The starting design is a 113-residue nanobody, modelled against a DUF3757 domain-containing protein from Pseudomonas.

Target: MTMEIKKVSAGIIAMLAVVGNAYATTMTCPAVASISQTKEGSGYAYVASAPDAKRWVGENPMAADDDLKKVHFKMASIQKEFVACDYEGKDDAAVRMSLKVMAKPVGKAWTGSICKNVSESVCTFE

Starting nanobody: DVQLVESGGGLVQPGGSLRLSCAASESLSIDDVTAWYRQGPGEQRELVAVIINPGKLNYADSVKGRFTISRDNAKNMVYLLMSNLRPEDTAVYYCNRSINSPWGQGTQVTVSS

Computed backbone of the complex, before any changes:
């Protein structure tokens, strides 16, 4: 009993040469879980990955080793040459991360250059 | 790169007050400036006050209740208001954006009777 295999070759790969337009990459502040810390002086330095091989960086010279377990996203702010992300929690725990980019707000959650929200995913920019 | 200029130091008697200023040398947002440090004679530089974000300020225990850090974005300035000064507050005071950034020349504060 022979099985006929009908091969439908419908391989049109219109690879849109993905339009190499620089669609501005839509970004958010890093989730707390993606932030790494390193002891630095009496406090901590913070790093997270960003698109295009860039890095979020922060430093709190008064930070405790468990501050990242205590903080949650508070707000994003867009400045002239960087974006800042603020995280706060109990016991004076606080982290600020910055990324040197020129950005603009995306979406309705922004009041001017400030986006206050419980979730960083709401505060989008490009 | 931005240069930071500290000013406002001087000689003051114990119990007195002084306000230090930190200005960027260019039209750059002062939001990068986060902290004041000081270095007394023969001592290591120590943190005095920090702005972690606009609503979150912290101080070294030795200055709590006597010093106030503040920022005026319209003037592109960061301040350290020092009150009830003591001889042990004698130091060169520096503002800085980050512990790894270059230091300025600082401003000398001398508290002496």
């Amino acid at each position: 009993m022979t099985m006929e295999i009908k091969k439908v070759s419908a391989g049109i790969i219109a690879m849109l040469a993905v339009v190499g337009n620089a669609y501005a990459t839509t970004m958010t502040c890093p989730a707390v879980a993606s932030i790494s810390q390193t002891k630095e002086g009496s406090g901590y330095a913070y790093v997270a990955s960003a698109p295009d091989a860039k890095r979020w960086v922060g430093e709190n010279p008064m930070a405790a080793d468990d501050d990242l377990k205590k903080v949650h996203f508070k707000m994003a702010s867009i400045q002239k040459e960087f974006v800042a992300c603020d995280y706060e929690g109990k016991d004076d725990a606080a982290v600020r991360m910055s990324l040197k980019v020129m950005a603009k707000p995306v979406g309705k959650a922004w009041t001017g250059s400030i986006c206050k929200n419980v979730s960083e995913s709401v505060c989008t920019f490009e | 790169d931005v240069q930071l200029v500290e000013s406002g130091g001087g000689l003051v008697q114990p119990g007195g007050s002084l306000r230090l200023s930190c200005a960027a040398s260019e039209s750059l947002s002062i939001d990068d400036v986060t902290a004041w440090y000081r270095q007394g004679p023969g001592e290591q530089r120590e943190l005095v006050a920090v702005i972690i974000n606009p609503g979150k300020l912290n101080y070294a225990d030795s200055v709590k209740g006597r010093f106030t850090i503040s920022r005026d974005n319209a003037k592109n300035m960061v301040y350290l208001l020092m009150s009830n000064l003591r001889p042990e507050d004698t130091a060169v005071y520096y503002c800085n954006r980050s512990i790894n950034s270059p230091w300025g020349q600082g401003t000398q504060v001398t508290v002496s009777s």

The nanobody's CDR2 lies across the target's strands, with I52 against target N60 and A94, and N53 against target D86 and E88. Binder L47 and V50 cover the target's P61–M62 loop, while CDR1 reaches target Q79 and F82, and CDR3 meets target E40 and E59. Numbering runs sequentially along each chain, without an antibody scheme.

Every structure and outcome here is a computational prediction, and none is a laboratory measurement. Each mutant is made from the best nanobody so far, the parent, and compared with it.

N53→G with I99→G reduces predicted binding. In the parent, N53 hydrogen-bonds to target E88 and rests on D86, while I99 lies against target E40 and E59. Glycine strips away both side chains and probably loosens both loops, but the mutant cannot be placed reliably, so its contacts are unknown. The parent stays.

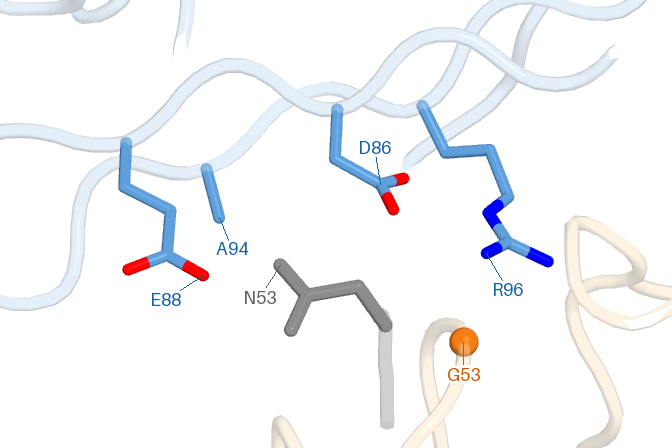
N53→G laid onto the parent's pose, with the old side chain gray, the new residue orange, and target D86, E88, A94 and R96 blue. Dashes in these pictures mark polar contacts in a single prediction; the description keeps to bonds found in a majority of the models.

With I30→G, D31→G and N100→R, predicted binding improves, and this mutant becomes the parent. N100 only grazed target E59, whereas R100 forms a salt bridge with target E40. Position 31 gives up its hydrogen bond to target Q79 and just brushes S98, and position 30 has no stable contact either way. The new charge pair is a plausible cause, though the glycines may contribute.

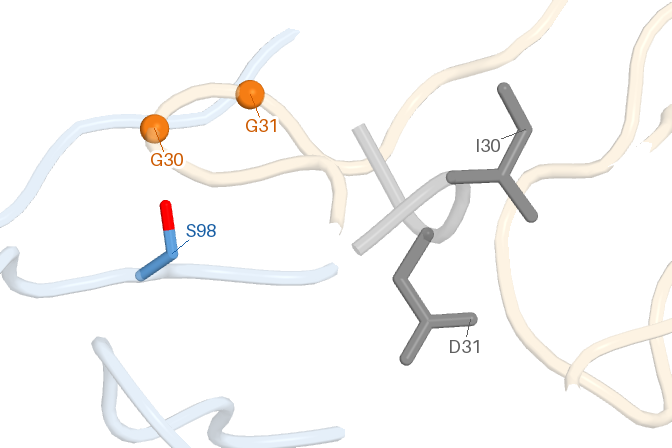
D31→G and I30→G near target S98, with the old binder laid onto the new pose.

N53→T, on its own, improves predicted binding and is carried forward. Threonine keeps the hydrogen bond to target E88 and the contact with D86, and now leans on E88 instead of R96. Nearby, binder K56 gains a hydrogen bond to the backbone of target G89 but loses a salt bridge with D92. A compact side chain with a hydroxyl seems to suit this acidic strand.

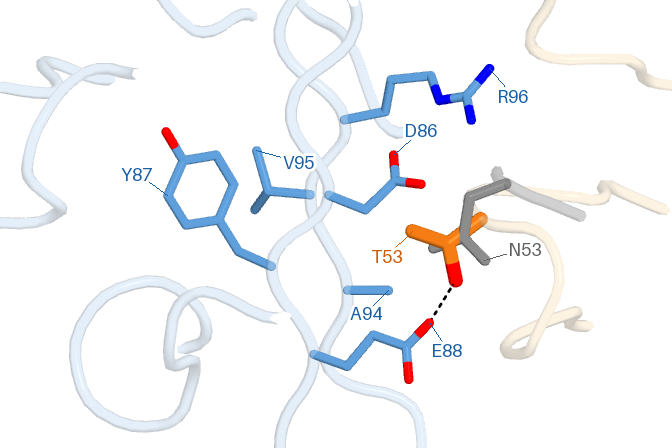
N53→T among target D86, E88, A94 and R96.

Combining I52→T, K56→E and L57→G sharply reduces predicted binding, and no dependable pose emerges. I52 had packed against target N60, A94 and V95, K56 had hydrogen-bonded to the backbone of target G89 and D91, and L57 had only skimmed target D92. Losing hydrophobic surface and putting a negative charge beside target E88 could both hurt, but their effects cannot be separated.

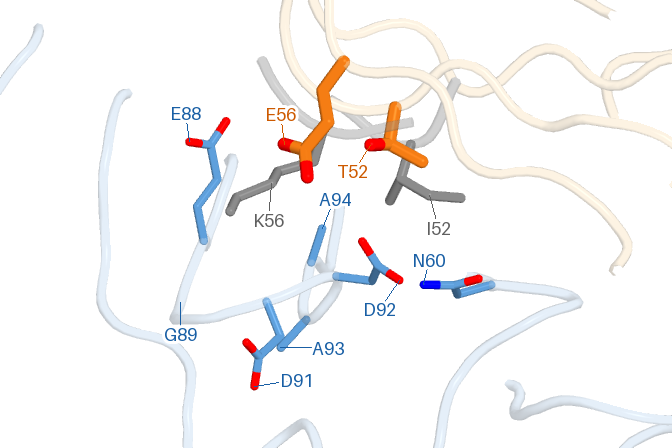
I52→T and K56→E laid onto the parent's pose, with target N60, E88, G89, D91 and A94.

I99→L leaves predicted binding unchanged and is not kept. In this parent, isoleucine makes only light contact with target E59. Leucine settles against target E40, E59 and P61, with a backbone hydrogen bond to E59. The contacts do not explain why this closer fit brings no gain.

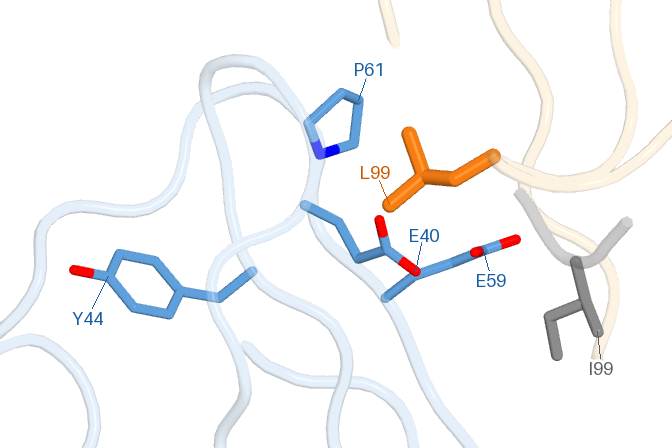
I99→L with target E40, Y44, E59 and P61, the old binder laid onto the new pose.

After K56→V and S98→N, predicted binding is about the same, so the parent stands. Valine lacks lysine's hydrogen bonds to the target backbone at G89 and D91, but still sits against E88 and A94 and adds D92. That packing may offset the lost bonds. Binder position 98 just brushes target E59 in both versions.

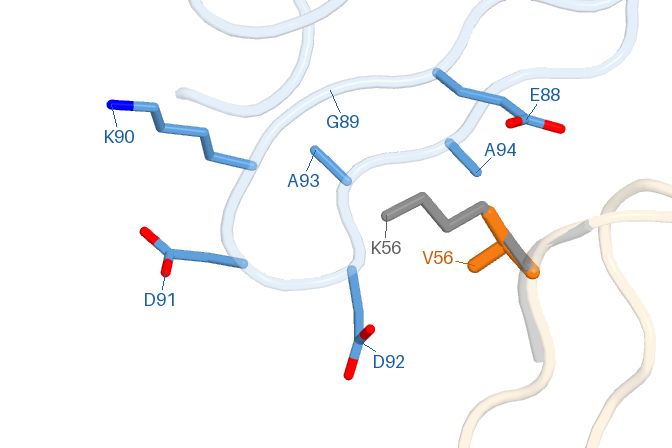
K56→V beside the target stretch from E88 to A94.

Pairing P54→K with N58→W greatly reduces predicted binding, and the nanobody adopts a different pose. N58 had rested on target M62, but tryptophan finds no lasting contact. Position 54 trades faint contacts with target D86 and R96 for an equally faint one with E88. The indole may be too bulky, or the proline may have held CDR2 in shape.

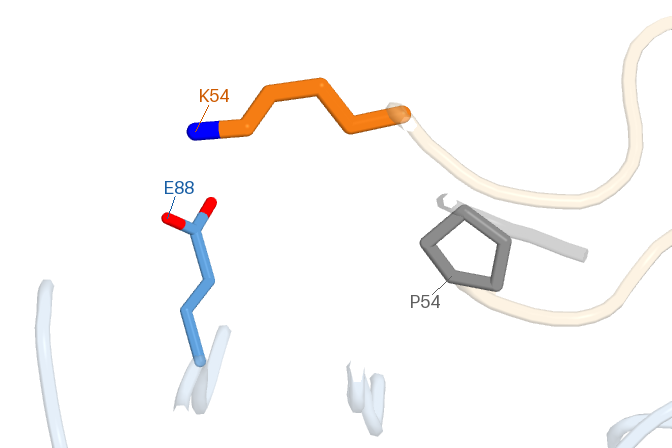
P54→K near target E88, with the old binder laid onto the new pose.

S29→A, D32→V and V50→I leave predicted binding essentially unchanged, and none is retained. Binder A29 and G30 gain backbone hydrogen bonds to target Q79, and V32 grazes target R96, where aspartate had no stable partner. Meanwhile, I50 keeps valine's contact with target P61 but loses M62. Small gains and losses may cancel.

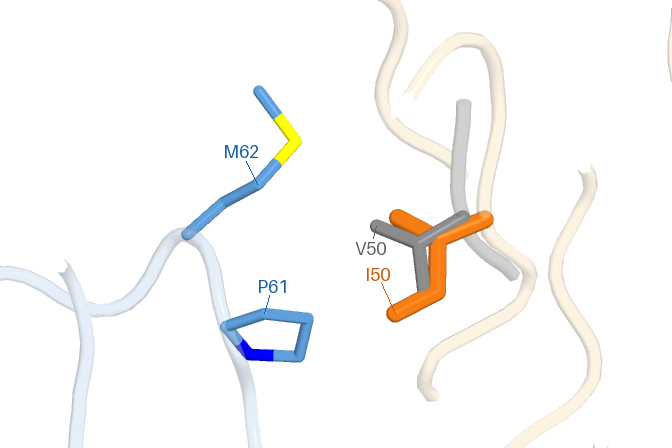
V50→I beside target P61 and M62.

K56→R and N58→R together improve predicted binding, giving a new parent. R56 forms a salt bridge with target E88 while keeping the packing on A94 and the backbone hydrogen bond to G89. R58 stays on target M62 and adds a salt bridge with D92. Arginine's long stem and positive, hydrogen-donating tip appear well matched to this acidic region, though this mutant cannot tell us which position matters more.

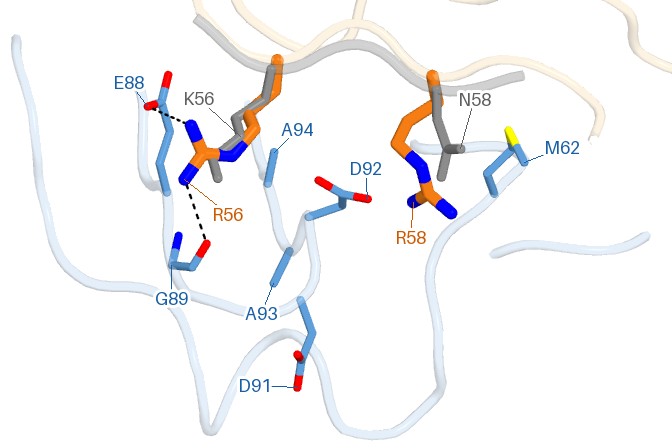
K56→R and N58→R with target M62, E88, G89, D92 and A94.

D32→G plus Y59→L improves predicted binding, and both are kept. Neither does much directly: position 32 goes from no stable contact to grazing target R96, and binder position 59 still only skims target M62. Binder R58, however, gains a salt bridge with target D67 and a hydrogen bond to the M62 backbone. The benefit may come from letting other residues settle differently.

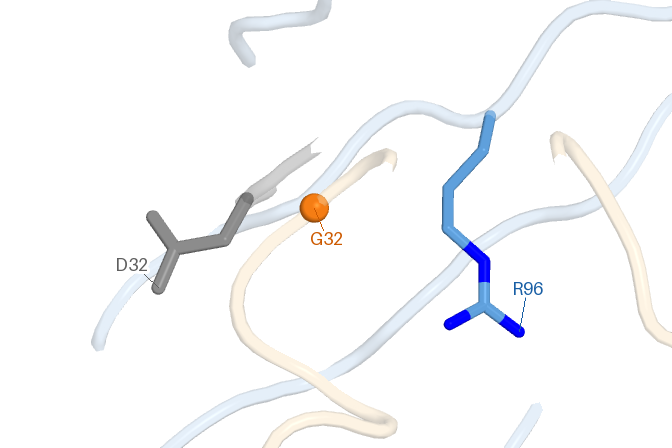
D32→G beside target R96.

With R56→Y alone, predicted binding is strongly reduced. Tyrosine lies against target E88, D92, A93 and A94, but the salt bridge with E88 and the backbone hydrogen bonds to G89 and A93 disappear. Binder R58 also loses its links to target D67 and D91. Aromatic packing is apparently a poor substitute for this polar network.

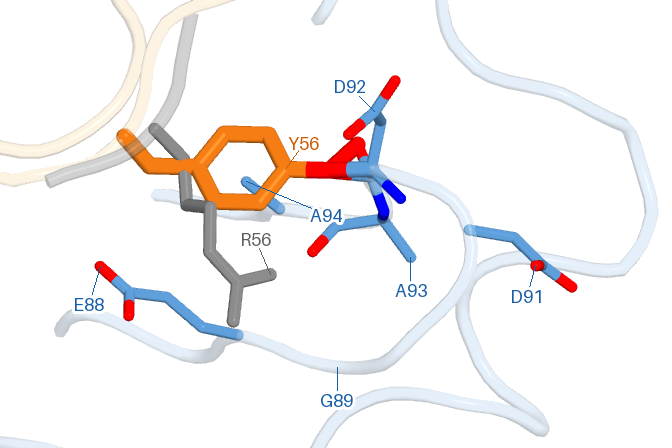
R56→Y with target E88, G89, D92, A93 and A94.

R58→F also reduces predicted binding by a wide margin. Phenylalanine preserves the contact with target M62, but its ring can neither pair with D67 nor donate the hydrogen bonds that arginine made to the backbone of M62, D91 and D92. Since this is the only mutation, it suggests that much of R58's value lies in its charged tip.

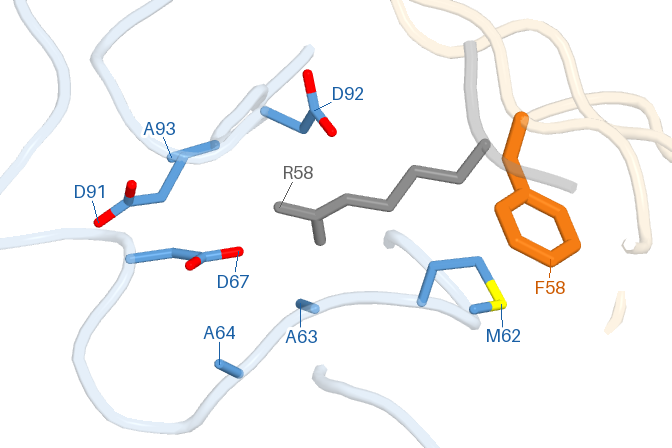
R58→F among target M62, D67, D91 and D92.

For T34→I, G55→S and I99→E, predicted binding is improved, and all three pass into the parent. Glycine had only brushed target E88, while S55 hydrogen-bonds to it. E99 gives up isoleucine's contacts with target E40 and E59 and merely grazes S42, but neighbouring binder R100 gains a salt bridge with E59. Position 34 has no lasting target contact either way, and binder E26 now rests on target Q79. The new polar bonds could explain the gain, though no single mutation can be credited.

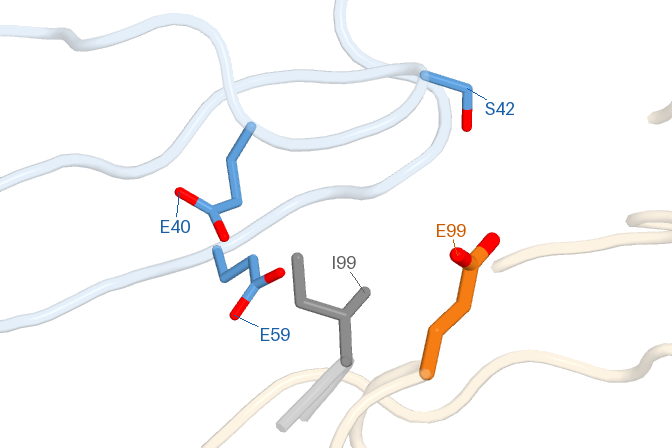
I99→E with target E40, S42 and E59.

V33→I together with R56→F reduces predicted binding steeply. I33 sits more firmly on target P61 than valine did. F56 lies against target D92, A93 and A94 without arginine's salt bridge to E88 or its backbone hydrogen bonds, and binder R58 again lets go of target D67. The resemblance to the tyrosine mutant points to position 56 as the likely cause.

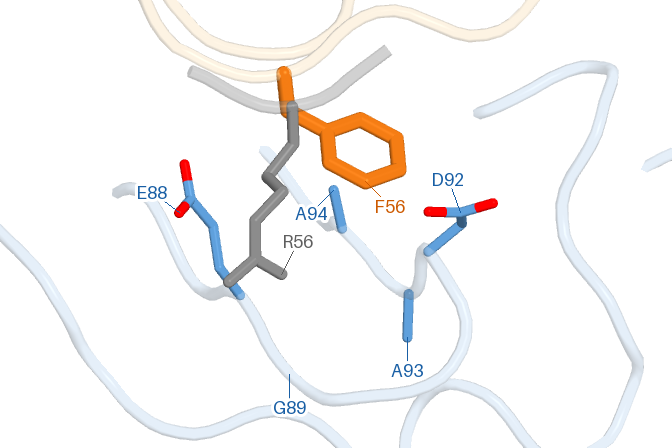
R56→F with target E88, G89, D92, A93 and A94.

When G30→N, I52→V and R56→P are combined, predicted binding is much reduced. N30 gains a backbone hydrogen bond to target S98, and V52 keeps target A94 and V95 while adding N60 and R96. Proline still touches target E88 and A94, but makes none of arginine's polar bonds and may distort the loop. Binder R100 also loses its salt bridge with target E59. Those losses probably outweigh the added contacts.

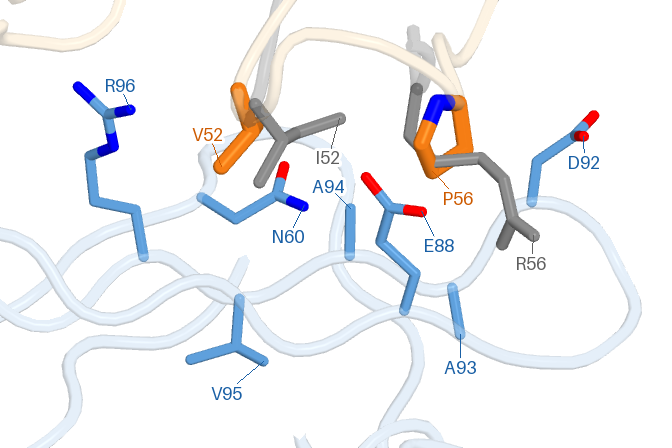
R56→P and I52→V with target N60, E88, D92, A94, V95 and R96.

G32→N with L59→S greatly reduces predicted binding. The contacts offer little explanation: position 32 loses a faint touch on target R96, S59 skims target M62 just as leucine did, and binder E26 leaves target Q79. Glycine and leucine may instead be supporting the nanobody's own shape.

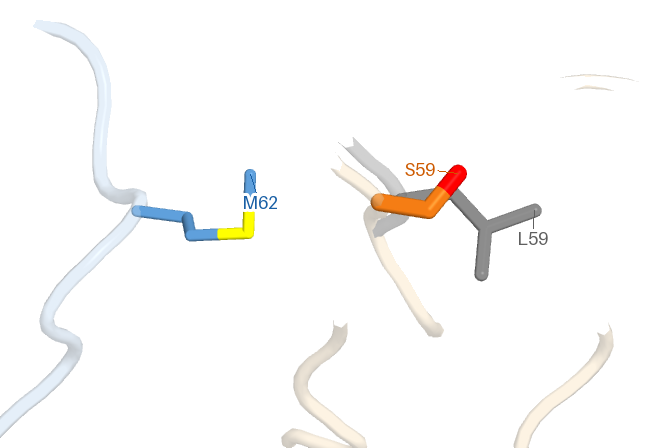
L59→S beside target M62.

With G31→Y and T53→K, predicted binding is sharply reduced. Y31 gains a backbone hydrogen bond to target R96, which glycine only grazed, and K53 forms salt bridges with target D86 and E88. However, the hydrogen bonds to E88 from binder T53 and S55 are both gone. Either larger side chain may disturb a close fit, so extra charge pairs are no guarantee of a gain.

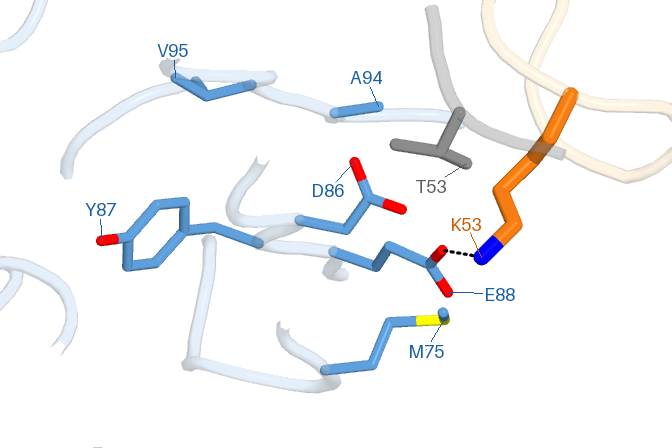
T53→K among target D86, Y87, E88, A94 and V95.

T53→L, R58→Y and L59→F bring a large reduction in predicted binding. L53 spreads over target D86, E88, A94 and R96 but lacks threonine's hydrogen bond. Y58 holds on to target M62 while losing the salt bridge with D67 and the backbone hydrogen bonds, and F59 loses its light contact with M62. As with R58→F, trading polar bonds for packing seems costly.

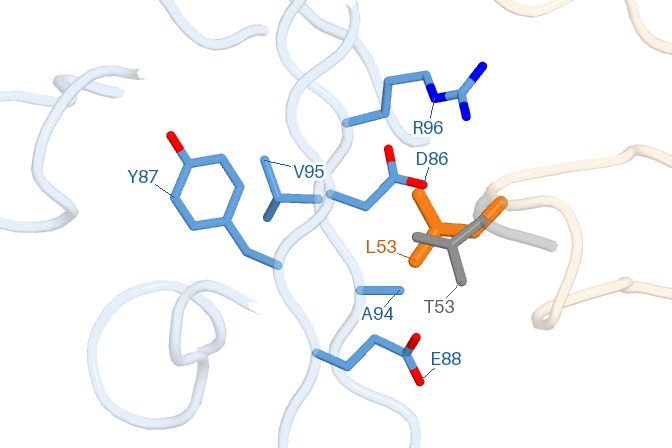
T53→L among target D86, E88, A94 and R96.

The best design overall is the parent established by T34→I, G55→S and I99→E. It also carries I30→G, D31→G, D32→G, N53→T, K56→R, N58→R, Y59→L and N100→R. Its predicted binding is greatly improved over the start, and its interface is modelled with confidence.

Final nanobody: DVQLVESGGGLVQPGGSLRLSCAASESLSGGGVIAWYRQGPGEQRELVAVIITPSRLRLADSVKGRFTISRDNAKNMVYLLMSNLRPEDTAVYYCNRSERSPWGQGTQVTVSS

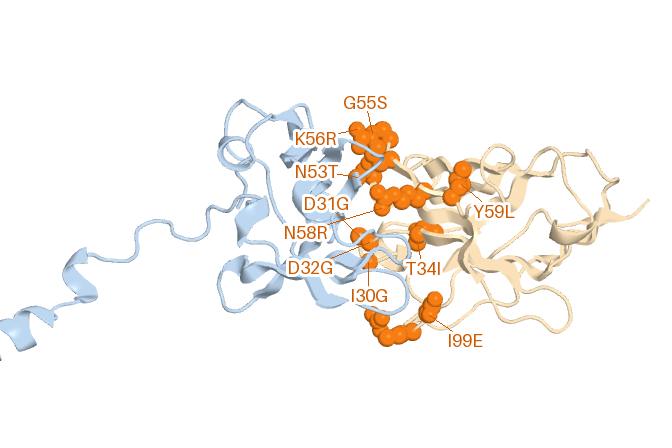
The whole final complex, with the target pale blue, the binder pale orange, and side chains that differ from the start as orange spheres.

Against this target, the predictions favor positive charges and hydrogen-bond donors placed to meet its acidic side chains and exposed backbone. The clearest cases are arginine at binder position 56, reaching target E88, G89 and A93, and arginine at 58, reaching target D67, M62 and D91. Threonine at 53 supplies a compact hydrogen-bonding partner for target E88. Serine at 55 bonds to the same glutamate, and arginine at 100 pairs with target E40 and E59, though both arrived alongside other mutations.

Beside this polar network, binder L47 and V50 provide hydrophobic cover for target P61 and M62, as I52 does for target A94 and V95. Glycines at binder positions 30 to 32 and leucine at 59 accompany gains and may help indirectly. The predictions argue most firmly against replacing either CDR2 arginine with an aromatic residue. Less certainly, because the mutations came in groups, they also disfavor glutamate or proline at 56, and glycine, lysine or leucine at 53.